# Editing a nanobody against shikimate kinase

The target is a bacterial shikimate kinase, an enzyme of the pathway that leads to aromatic amino acids. Its site is built mostly from helices and loops, and mixes hydrophobic patches with acidic residues and arginines.

Target sequence: MARQSNLILVGFMGTGKTVVGQAAARTLGFTYVDTDDLIEQRAGKVIARIFAEDGEPHFRDLETDAIRSLASLDRHVVATGGGCVQRDENWQAMRQAGLVVCLAARPEVIYDRTRGETHRPLLQTPEPLARIRELLARRAPFYARADHTIDTSELTVDQVVACLLDLWNA

Starting nanobody: QVQLVESGGGLVQAGGSLRLSCAASGFIINVKHIAWFRRAPGKEREFVAAIRLKDGKTFYTDSVKGRFTISRDHAKNTVSLQMNSLRPEDTAVYYCATLNRDIYEFYWGQGTRVTVSA

Computed backbone of the complex, before any changes:
Amino acid sequence: MARQSNLILVGFMGTGKTVVGQAAARTLGFTYVDTDDLIEQRAGKVIARIFAEDGEPHFRDLETDAIRSLASLDRHVVATGGGCVQRDENWQAMRQAGLVVCLAARPEVIYDRTRGETHRPLLQTPEPLARIRELLARRAPFYARADHTIDTSELTVDQVVACLLDLWNA
Amino acid sequence: QVQLVESGGGLVQAGGSLRLSCAASGFIINVKHIAWFRRAPGKEREFVAAIRLKDGKTFYTDSVKGRFTISRDHAKNTVSLQMNSLRPEDTAVYYCATLNRDIYEFYWGQGTRVTVSA
Repeated sequence: MARQSNLILVGFMGTGKTVVGQAAARTLGFTYVDTDDLIEQRAGKVIARIFAEDGEPHFRDLETDAIRSLASLDRHVVATGGGCVQRDENWQAMRQAGLVVCLAARPEVIYDRTRGETHRPLLQTPEPLARIRELLARRAPFYARADHTIDTSELTVDQVVACLLDLWNA
Repeated sequence: QVQLVESGGGLVQAGGSLRLSCAASGFIINVKHIAWFRRAPGKEREFVAAIRLKDGKTFYTDSVKGRFTISRDHAKNTVSLQMNSLRPEDTAVYYCATLNRDIYEFYWGQGTRVTVSA
């Protein structure tokens, strides 16, 4: 294998990419970056404005540009958006830029980690868990392309970081 | 589902002020910004302001800079838009919004009406 330059985290929402990525960067002595920040910096606009004014296809092109720019980085932990995995060119760029690790969790764990962060909706819906299951099923083939996968369902942040370090040093 | 509830709209004379509030409830993950948009009669929705949740950085469309201020109250999980020096062209329905980039969906509130009379 070629020399690994960066640690790149992919995965669905609620799997801990941000908190784990920041902790891994501190432990490795690496710089943490989120591709959302790169997209906004390069566009000069917040992502919500990009979607509303320029549309989702344009946002996805900016996301690809940000992912391609990772090739110029070294010793970074990179958190990515959950949807970036759906483009082949993003995979090619991420693999050239570093070790790609998927953070995964069971749908019910994702639901439990995220449901208590906000007020309950006024209209009760049974659909949040079903929606998570559906989206995970659609994305599973894309996430399977990662170099490694860590199931975070039963792990603390520190334990996930320890797994990442083992993969990095292997 | 995310529920966003706006409040604070009303009728005000030009030069006046209003404070809009947005309360978020429900299932929210991977939300990076809370934003305000507006729709004037006969026009499409347009971006007004946003606040980035991780560091509080604020963003404004040019026509409202210096007049509008977006802020966040972490304790109440609310976002406010202070609107000063209001002009008749600010008349619109104002929407609180967020984007979940994992599922490529905007979550919109139902809107609050702001009318600025000459």

All structures and binding effects here are model predictions, and experiments might show something different. Numbering is sequential along each chain, not an antibody scheme. Each step edits the incumbent, the best binder so far.

## 1. p.Arg101Lys + p.Phe106Arg

In CDR3, Arg101 forms salt bridges with target Asp36 and Glu63, while Phe106 rests on target Ala48 and Phe51. What happens with lysine and arginine in their places?

Predicted affinity is about the same, and the incumbent stays. Lys101 keeps the Asp36 bridge and adds packing against target Phe51 and Phe59, but Arg106 only grazes the surface. Gains and losses may cancel.

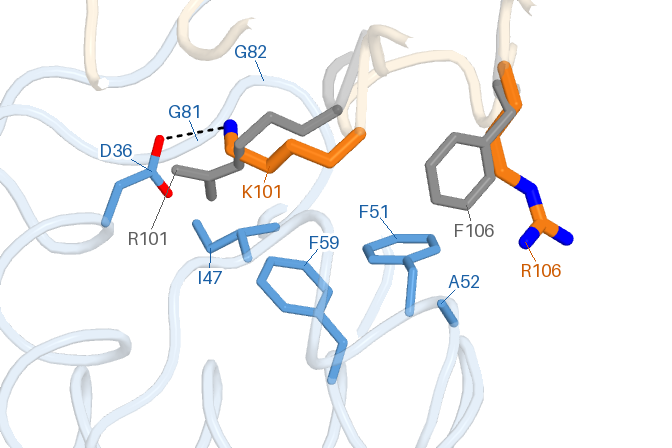
p.Arg101Lys + p.Phe106Arg near target Asp36 and Phe51, with old side chains gray, new ones orange and target residues blue. Dashes in these pictures mark polar contacts in a single prediction; a bond that most other predictions lack is treated as absent in the text.

## 2. p.His33Trp + p.Lys54Arg

His33 in CDR1 hydrogen-bonds to target Glu40 and touches Val46; Lys54 in CDR2 pairs with target Asp37. How do larger side chains fare?

The variant scores below the incumbent. Arg54 keeps the salt bridge, while Trp33 lies against target Val46 and Ala48 without the hydrogen bond. Losing that polar partner for Glu40 may be the cost, though neither edit is tested alone.

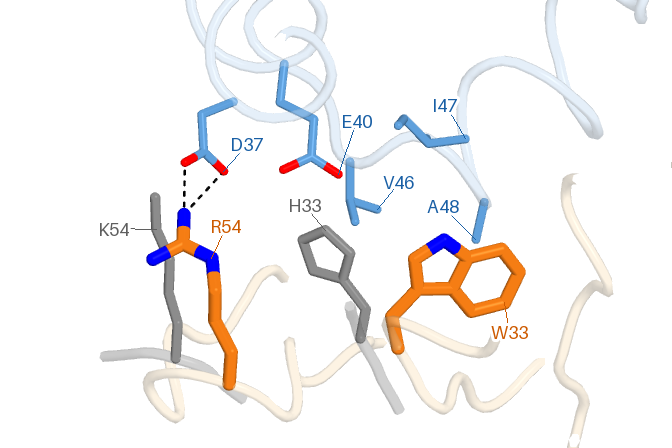
p.His33Trp + p.Lys54Arg beside target Asp37, Glu40 and Val46.

## 3. p.Ile29Val + p.Phe59Leu

Ile29 in CDR1 contacts target Met13, and the binder's Phe59, in CDR2, contacts target Val46. What does shrinking both do?

Predicted affinity falls sharply. The variant cannot be placed reliably on the target, so no contacts explain the result; reduced hydrophobic burial at two separate patches is one possibility.

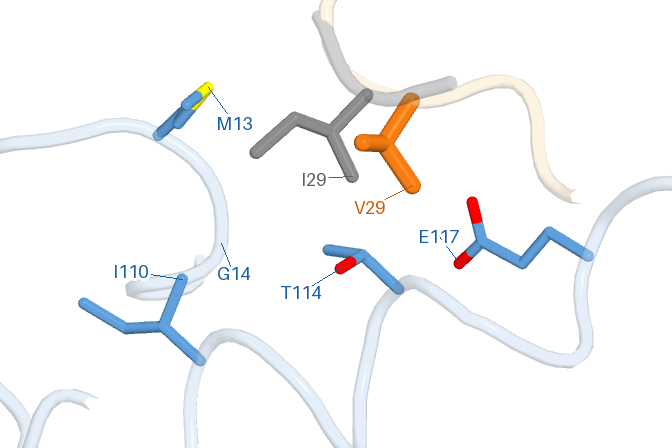
p.Ile29Val laid onto the incumbent's pose, near target Met13 and Thr114.

## 4. p.Phe59Ile + p.Ile103Glu

Binder Phe59 leans on target Val46, and Ile103 in CDR3 on target Leu135. What follows if the first loses its ring and the second becomes acidic?

The design underperforms in silico. Both contacts persist, and Glu103 adds a salt bridge to target Arg131. That bridge may not repay the cost of placing a charge beside leucine, or isoleucine may cover Val46 less well.

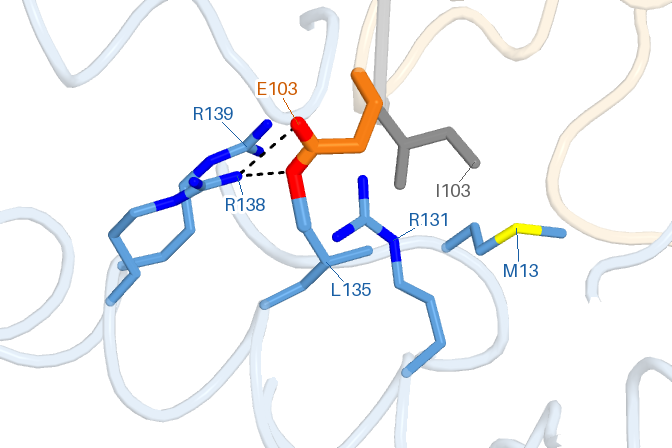
p.Ile103Glu with target Arg131 and Leu135.

## 5. p.Ile28Val + p.Ile29Leu

In CDR1, Ile28 has no lasting partner and Ile29 touches target Met13. Do two conservative edits matter?

The variant scores about level with the incumbent and is not kept. Val28 remains free and Leu29 still meets Met13, consistent with a largely unchanged interface.

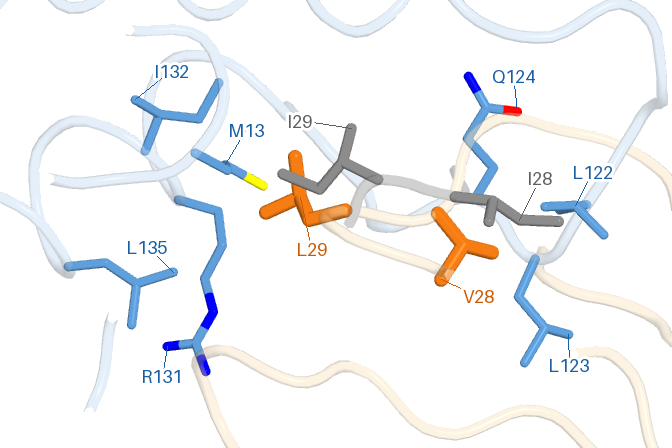
p.Ile28Val + p.Ile29Leu near target Met13 and Leu123, with the old binder laid onto the new pose.

## 6. p.Ile29Leu + p.Arg101Val

Binder Ile29 sits on target Met13. Binder Arg101 touches target Ile47 and bridges to Asp36 and Glu63, but lies near the positive Arg60. How do leucine and valine compare?

Predicted affinity rises, and this becomes the incumbent. Leu29 keeps Met13, Val101 keeps Ile47, and binder Phe27 gains target Arg115. Since Leu29 was part of a neutral pair in step 5, Val101 is the likelier contributor, perhaps because it removes repulsion and suits the hydrophobic Ile47.

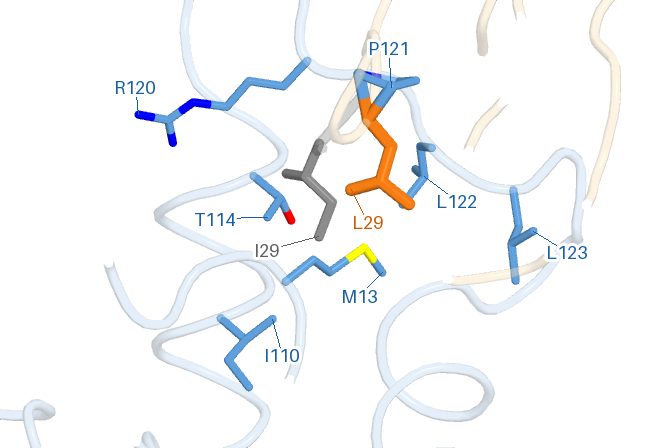
p.Ile29Leu among target Met13, Ile110 and Thr114.

## 7. p.Ile28Ala + p.Leu29Met

Binder Ile28 now touches target His119, with binder Leu29 on target Met13. What do alanine and methionine change?

Predicted affinity hardly moves, so the incumbent stays. Ala28 meets target Leu122 and Leu123, forming a backbone hydrogen bond with the latter, and Met29 adds target Ile132. Binder Val101 loses target Ile47, possibly offsetting these gains.

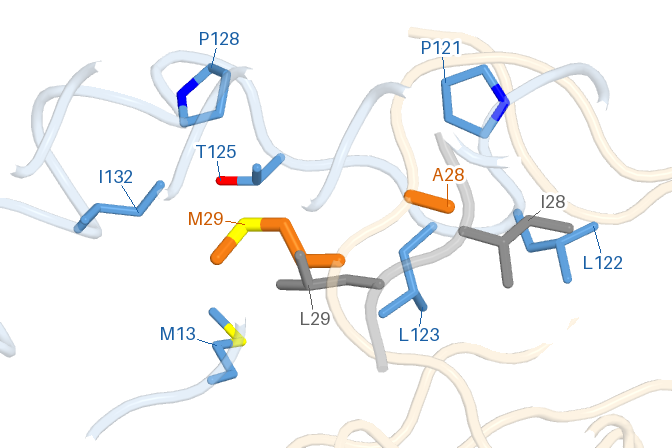
p.Ile28Ala + p.Leu29Met with target Met13, Leu122, Leu123 and Ile132.

## 8. p.Asn30Gly + p.Val31Pro

Asn30 in CDR1 lies against target Met13, while its neighbour Val31 has no stable contact. What comes of a glycine-proline pair here?

It outperforms the incumbent in silico, and both edits are carried forward. The new residues make little contact, but the pose shifts and binder Ile28 settles on target Pro128, Arg131 and Ile132. Some contacts go, including the hydrogen bond from binder His33 to target Glu40. Glycine permits unusual backbone angles and proline restricts them, so together they may reshape the loop to fit.

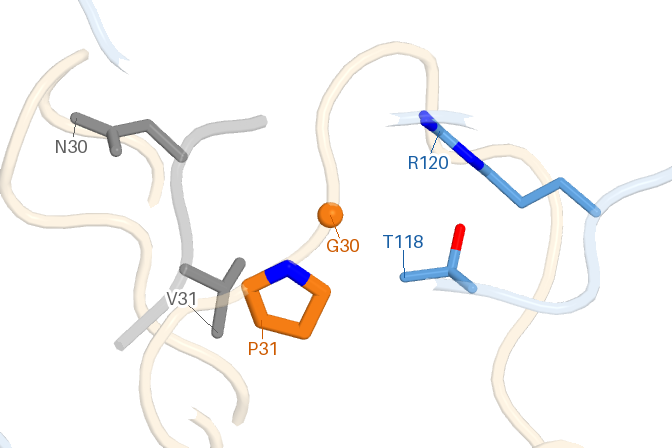
p.Asn30Gly + p.Val31Pro near target Thr118 and Arg120, with the old binder laid onto the new pose.

## 9. p.Ala35Arg + p.Phe59Gly

Ala35 in CDR1 just brushes target Ala48, and binder Phe59 covers target Val46. What if one grows and the other loses its side chain?

The variant scores far below the incumbent, and no dependable binding arrangement emerges. Arginine may crowd the interface, or glycine may uncover Val46, but there are no contacts to settle the matter.

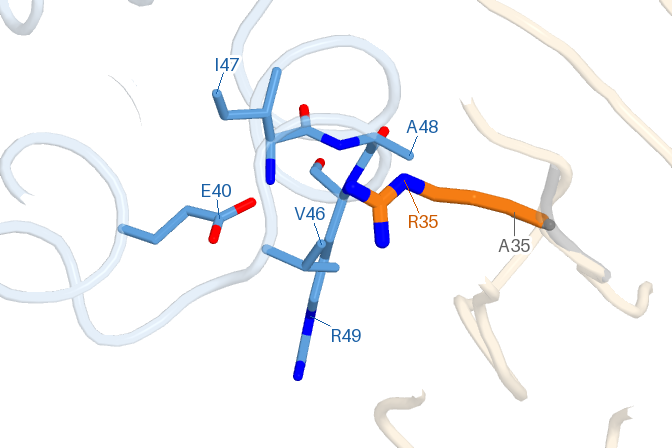
p.Ala35Arg laid onto the incumbent's pose, near target Val46 and Ala48.

## 10. p.Val101Gly + p.Phe106Gln

Binder Val101 now nestles among target Ile47, Phe51 and Phe59, and binder Phe106 meets target Phe51 and Ala52. How do glycine and glutamine do?

Predicted affinity is lower. Gly101 only skims target Met13, while Gln106 hydrogen-bonds to the target backbone at Ala48 and Ala52. These bonds apparently fail to replace the hydrophobic packing around Phe51.

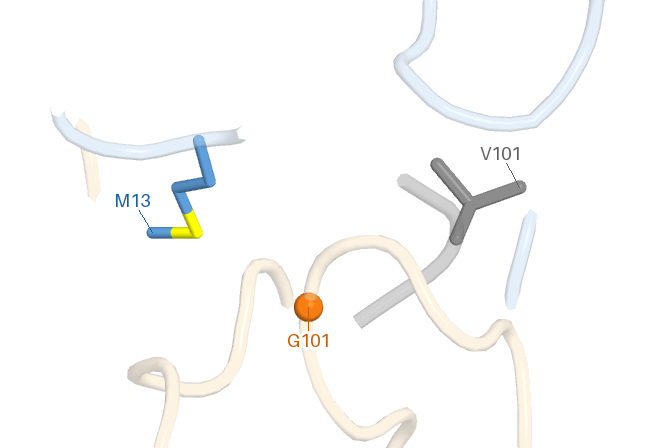
p.Val101Gly near target Met13, with the old binder laid onto the new pose.

## 11. p.Ile28Gln + p.Phe59Tyr

Binder Ile28 rests on target Pro128, Arg131 and Ile132, and binder Phe59 on target Val46. What does added polarity do?

The design underperforms in silico. In a shifted pose, Gln28 moves to target Leu122, Tyr59 touches target Lys45 and Val46, and binder Leu29 loses target Phe12, Met13 and Ile132. Dislodging CDR1 from its hydrophobic patch is a plausible cause.

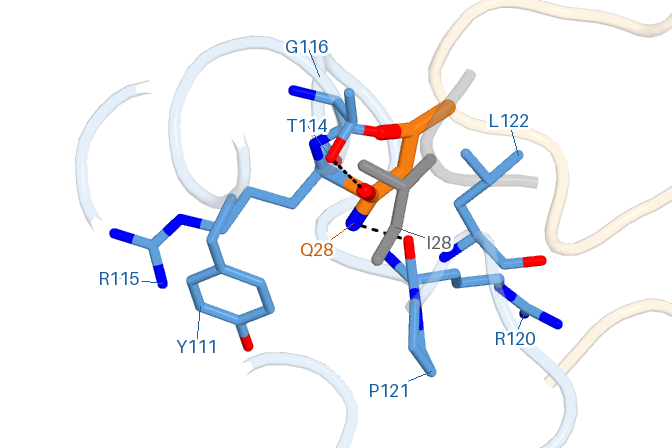
p.Ile28Gln near target Arg120 and Leu122, with the old binder laid onto the new pose.

## 12. p.Ile28Arg + p.His33Phe

Binder Ile28 occupies the patch around target Ile132, while binder His33 touches target Ile47 and Ala48. What is the effect of arginine and phenylalanine?

Predicted affinity falls steeply. The pose shifts, with Arg28 bonding to the backbone of target Asp112 and Phe33 lying on target Val46 and Ala48. Binder Leu29 again loses its hydrophobic partners. Arginine may be unwelcome beside target Arg131, although Phe33 could share the blame.

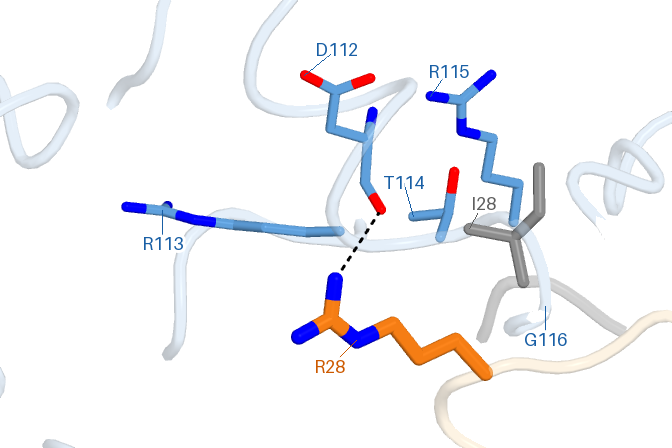
p.Ile28Arg near target Asp112 and Gly116, with the old binder laid onto the new pose.

## 13. p.Lys32Glu + p.Leu53Val

Lys32 in CDR1 forms a salt bridge with target Asp36; Leu53 in CDR2 has no regular partner. What happens when the charge is reversed and the leucine shortened?

The variant scores about the same and is set aside. Neither new residue holds the target, and binder Ile28 leaves its patch as binder Phe27 picks up target Pro128. The contacts do not explain why these losses cost so little.

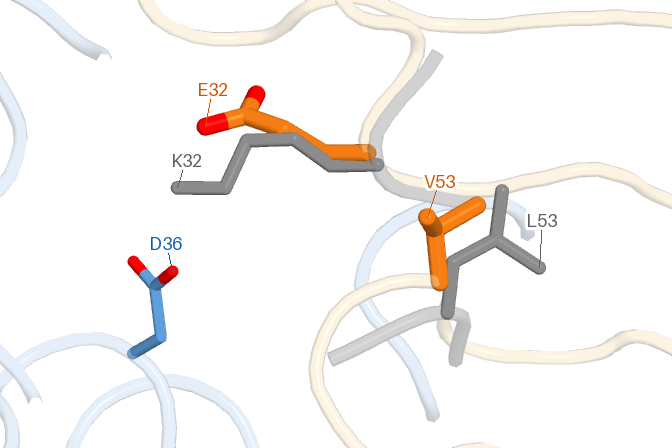
p.Lys32Glu + p.Leu53Val with target Asp36.

## 14. p.Ile28Leu + p.Arg52Asn

Binder Ile28 contacts target Pro128, Arg131 and Ile132, and Arg52 in CDR2 bridges to target Asp37 and Glu40. How do leucine and asparagine fare?

This pair scores below the incumbent. Leu28 keeps the same partners, whereas the short, neutral Asn52 makes no lasting contact. The lost salt bridges are the likelier explanation.

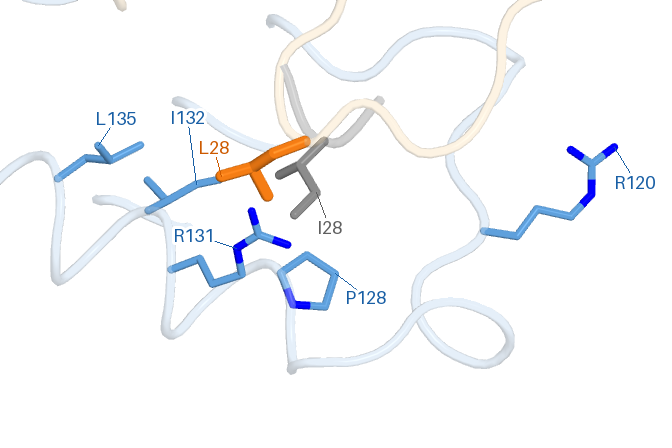
p.Ile28Leu against target Pro128, Arg131 and Ile132.

## 15. p.Glu105Tyr + p.Phe106Trp

In CDR3, Glu105 lightly touches target Arg131, and Phe106 lies on target Phe51 and Ala52. What do bulkier, aromatic replacements bring?

Predicted affinity falls. Tyr105 finds no steady partner, and Trp106 meets target Ala48 and Ala52 but not Phe51. The pose shifts, and CDR1 loses contacts at positions 28 and 29, suggesting that bulk in one loop can unseat another.

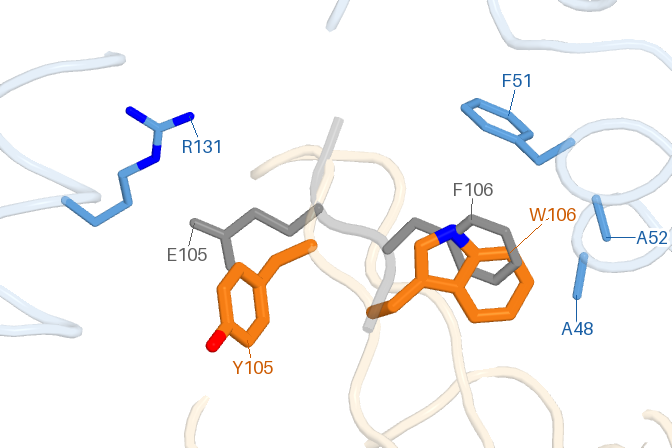
p.Glu105Tyr + p.Phe106Trp with target Ala48, Phe51, Ala52 and Arg131.

## 16. p.His33Trp + p.Leu99Arg

Binder His33 and CDR3's Leu99 both touch target Ile47 and Ala48, and the leucine also reaches target Phe51. What results from tryptophan and arginine?

Predicted affinity is much lower. Trp33 presses against target Glu40, Val46 and Ile47. Arg99 bridges to target Asp36 but sits near the target's Phe51, Phe59 and Arg60. The pose shifts and binder Ile28 loses its patch. Charge burial and repulsion are plausible causes, though Trp33 was also in the lower-scoring pair of step 2.

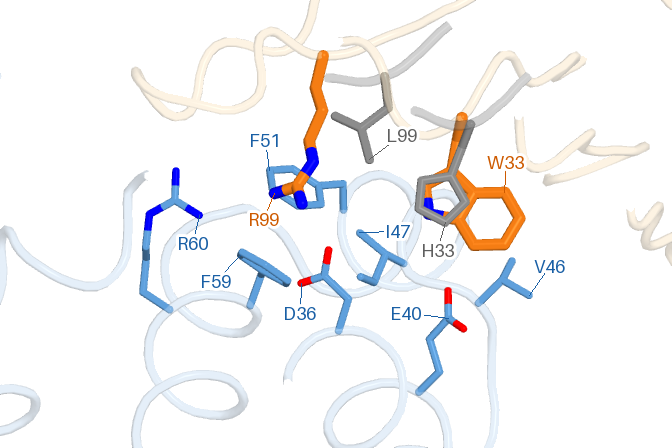
p.His33Trp + p.Leu99Arg among target Asp36, Glu40, Phe51 and Arg60.

## 17. p.Leu29Trp + p.Leu99Ile

Binder Leu29 fits among target Phe12, Met13, Thr114 and Ile132, and binder Leu99 against target Ile47, Ala48 and Phe51. Does shape matter if both stay hydrophobic?

The variant underperforms in silico. Trp29 adds target Leu135, but Ile99 loses Ile47, and binder Ile28 and Asn100 lose target Pro128 and Met13, respectively. These patches seem to depend on fit as well as hydrophobicity.

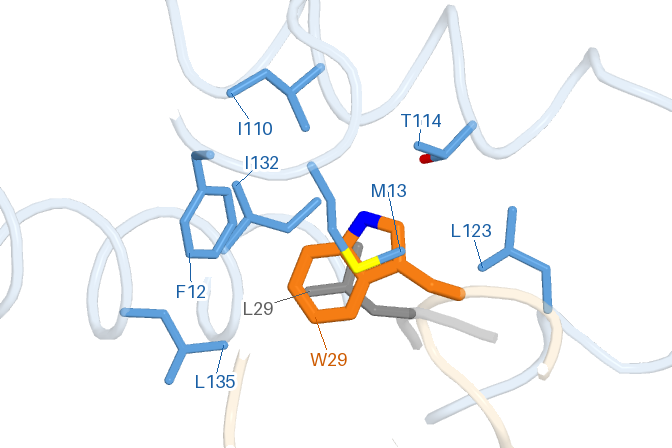
p.Leu29Trp among target Phe12, Met13, Ile132 and Leu135.

## 18. p.Leu53Val + p.Tyr104Ala

Binder Leu53 has no stable contact, while Tyr104 in CDR3 lies against target Glu56 and Arg60 and hydrogen-bonds to Gln86. What does trimming both do?

The design scores above the incumbent and replaces it. Val53 stays free, Ala104 scarcely reaches the target, and binder His33 regains its hydrogen bond to target Glu40. Val53 was part of a neutral pair in step 13, which points tentatively to Ala104. Removing the ring may let the binder seat better, but the contacts give no clear reason.

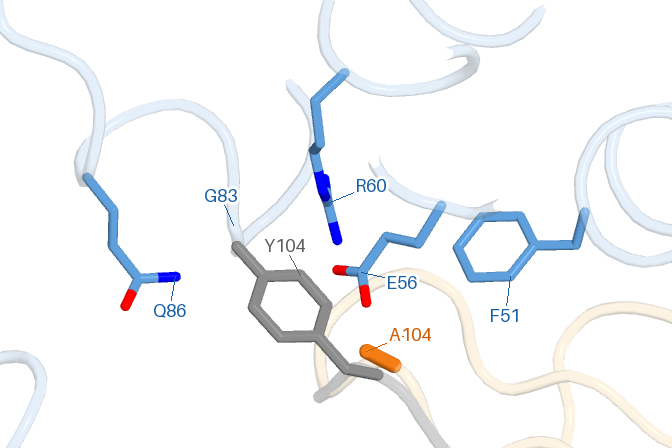
p.Tyr104Ala with target Glu56, Arg60 and Gln86.

## What this target wants

The best design overall comes from step 18 and scores far above the start in predicted affinity. It carries p.Ile29Leu + p.Asn30Gly + p.Val31Pro + p.Leu53Val + p.Arg101Val + p.Tyr104Ala.

Final sequence: QVQLVESGGGLVQAGGSLRLSCAASGFILGPKHIAWFRRAPGKEREFVAAIRVKDGKTFYTDSVKGRFTISRDHAKNTVSLQMNSLRPEDTAVYYCATLNVDIAEFYWGQGTRVTVSA

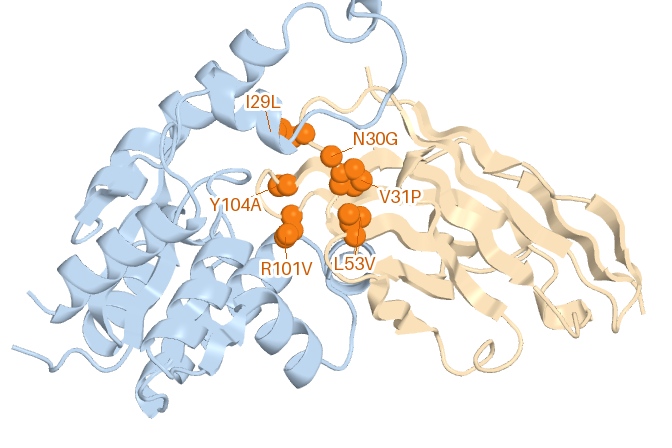
The final complex, with the target pale blue, the binder pale orange and side chains that differ from the start as orange spheres.

The predictions favor medium-sized aliphatic side chains on two hydrophobic patches. Binder Ile28 and Leu29 cover target Phe12, Met13, Pro128 and Ile132, apparently helped by the glycine and proline that follow them. Binder Leu99 and Val101 cover target Ile47 and Phe51. Phenylalanine is favored at binder positions 59 and 106, against target Val46 and Phe51, respectively.

At the target's acidic Asp34, Asp37 and Glu40, the favored design offers positive Arg52 and Lys54 and a hydrogen bond from His33. A small residue suffices at binder position 104.

With the caution that every edit came paired, the predictions argue against polar or charged residues at binder position 28, arginine at 35 or 99, larger rings at 33 or 106, and glycine at 59 or 101. They tend to favor well-fitted hydrophobic packing over an extra salt bridge or hydrogen bond gained at its expense.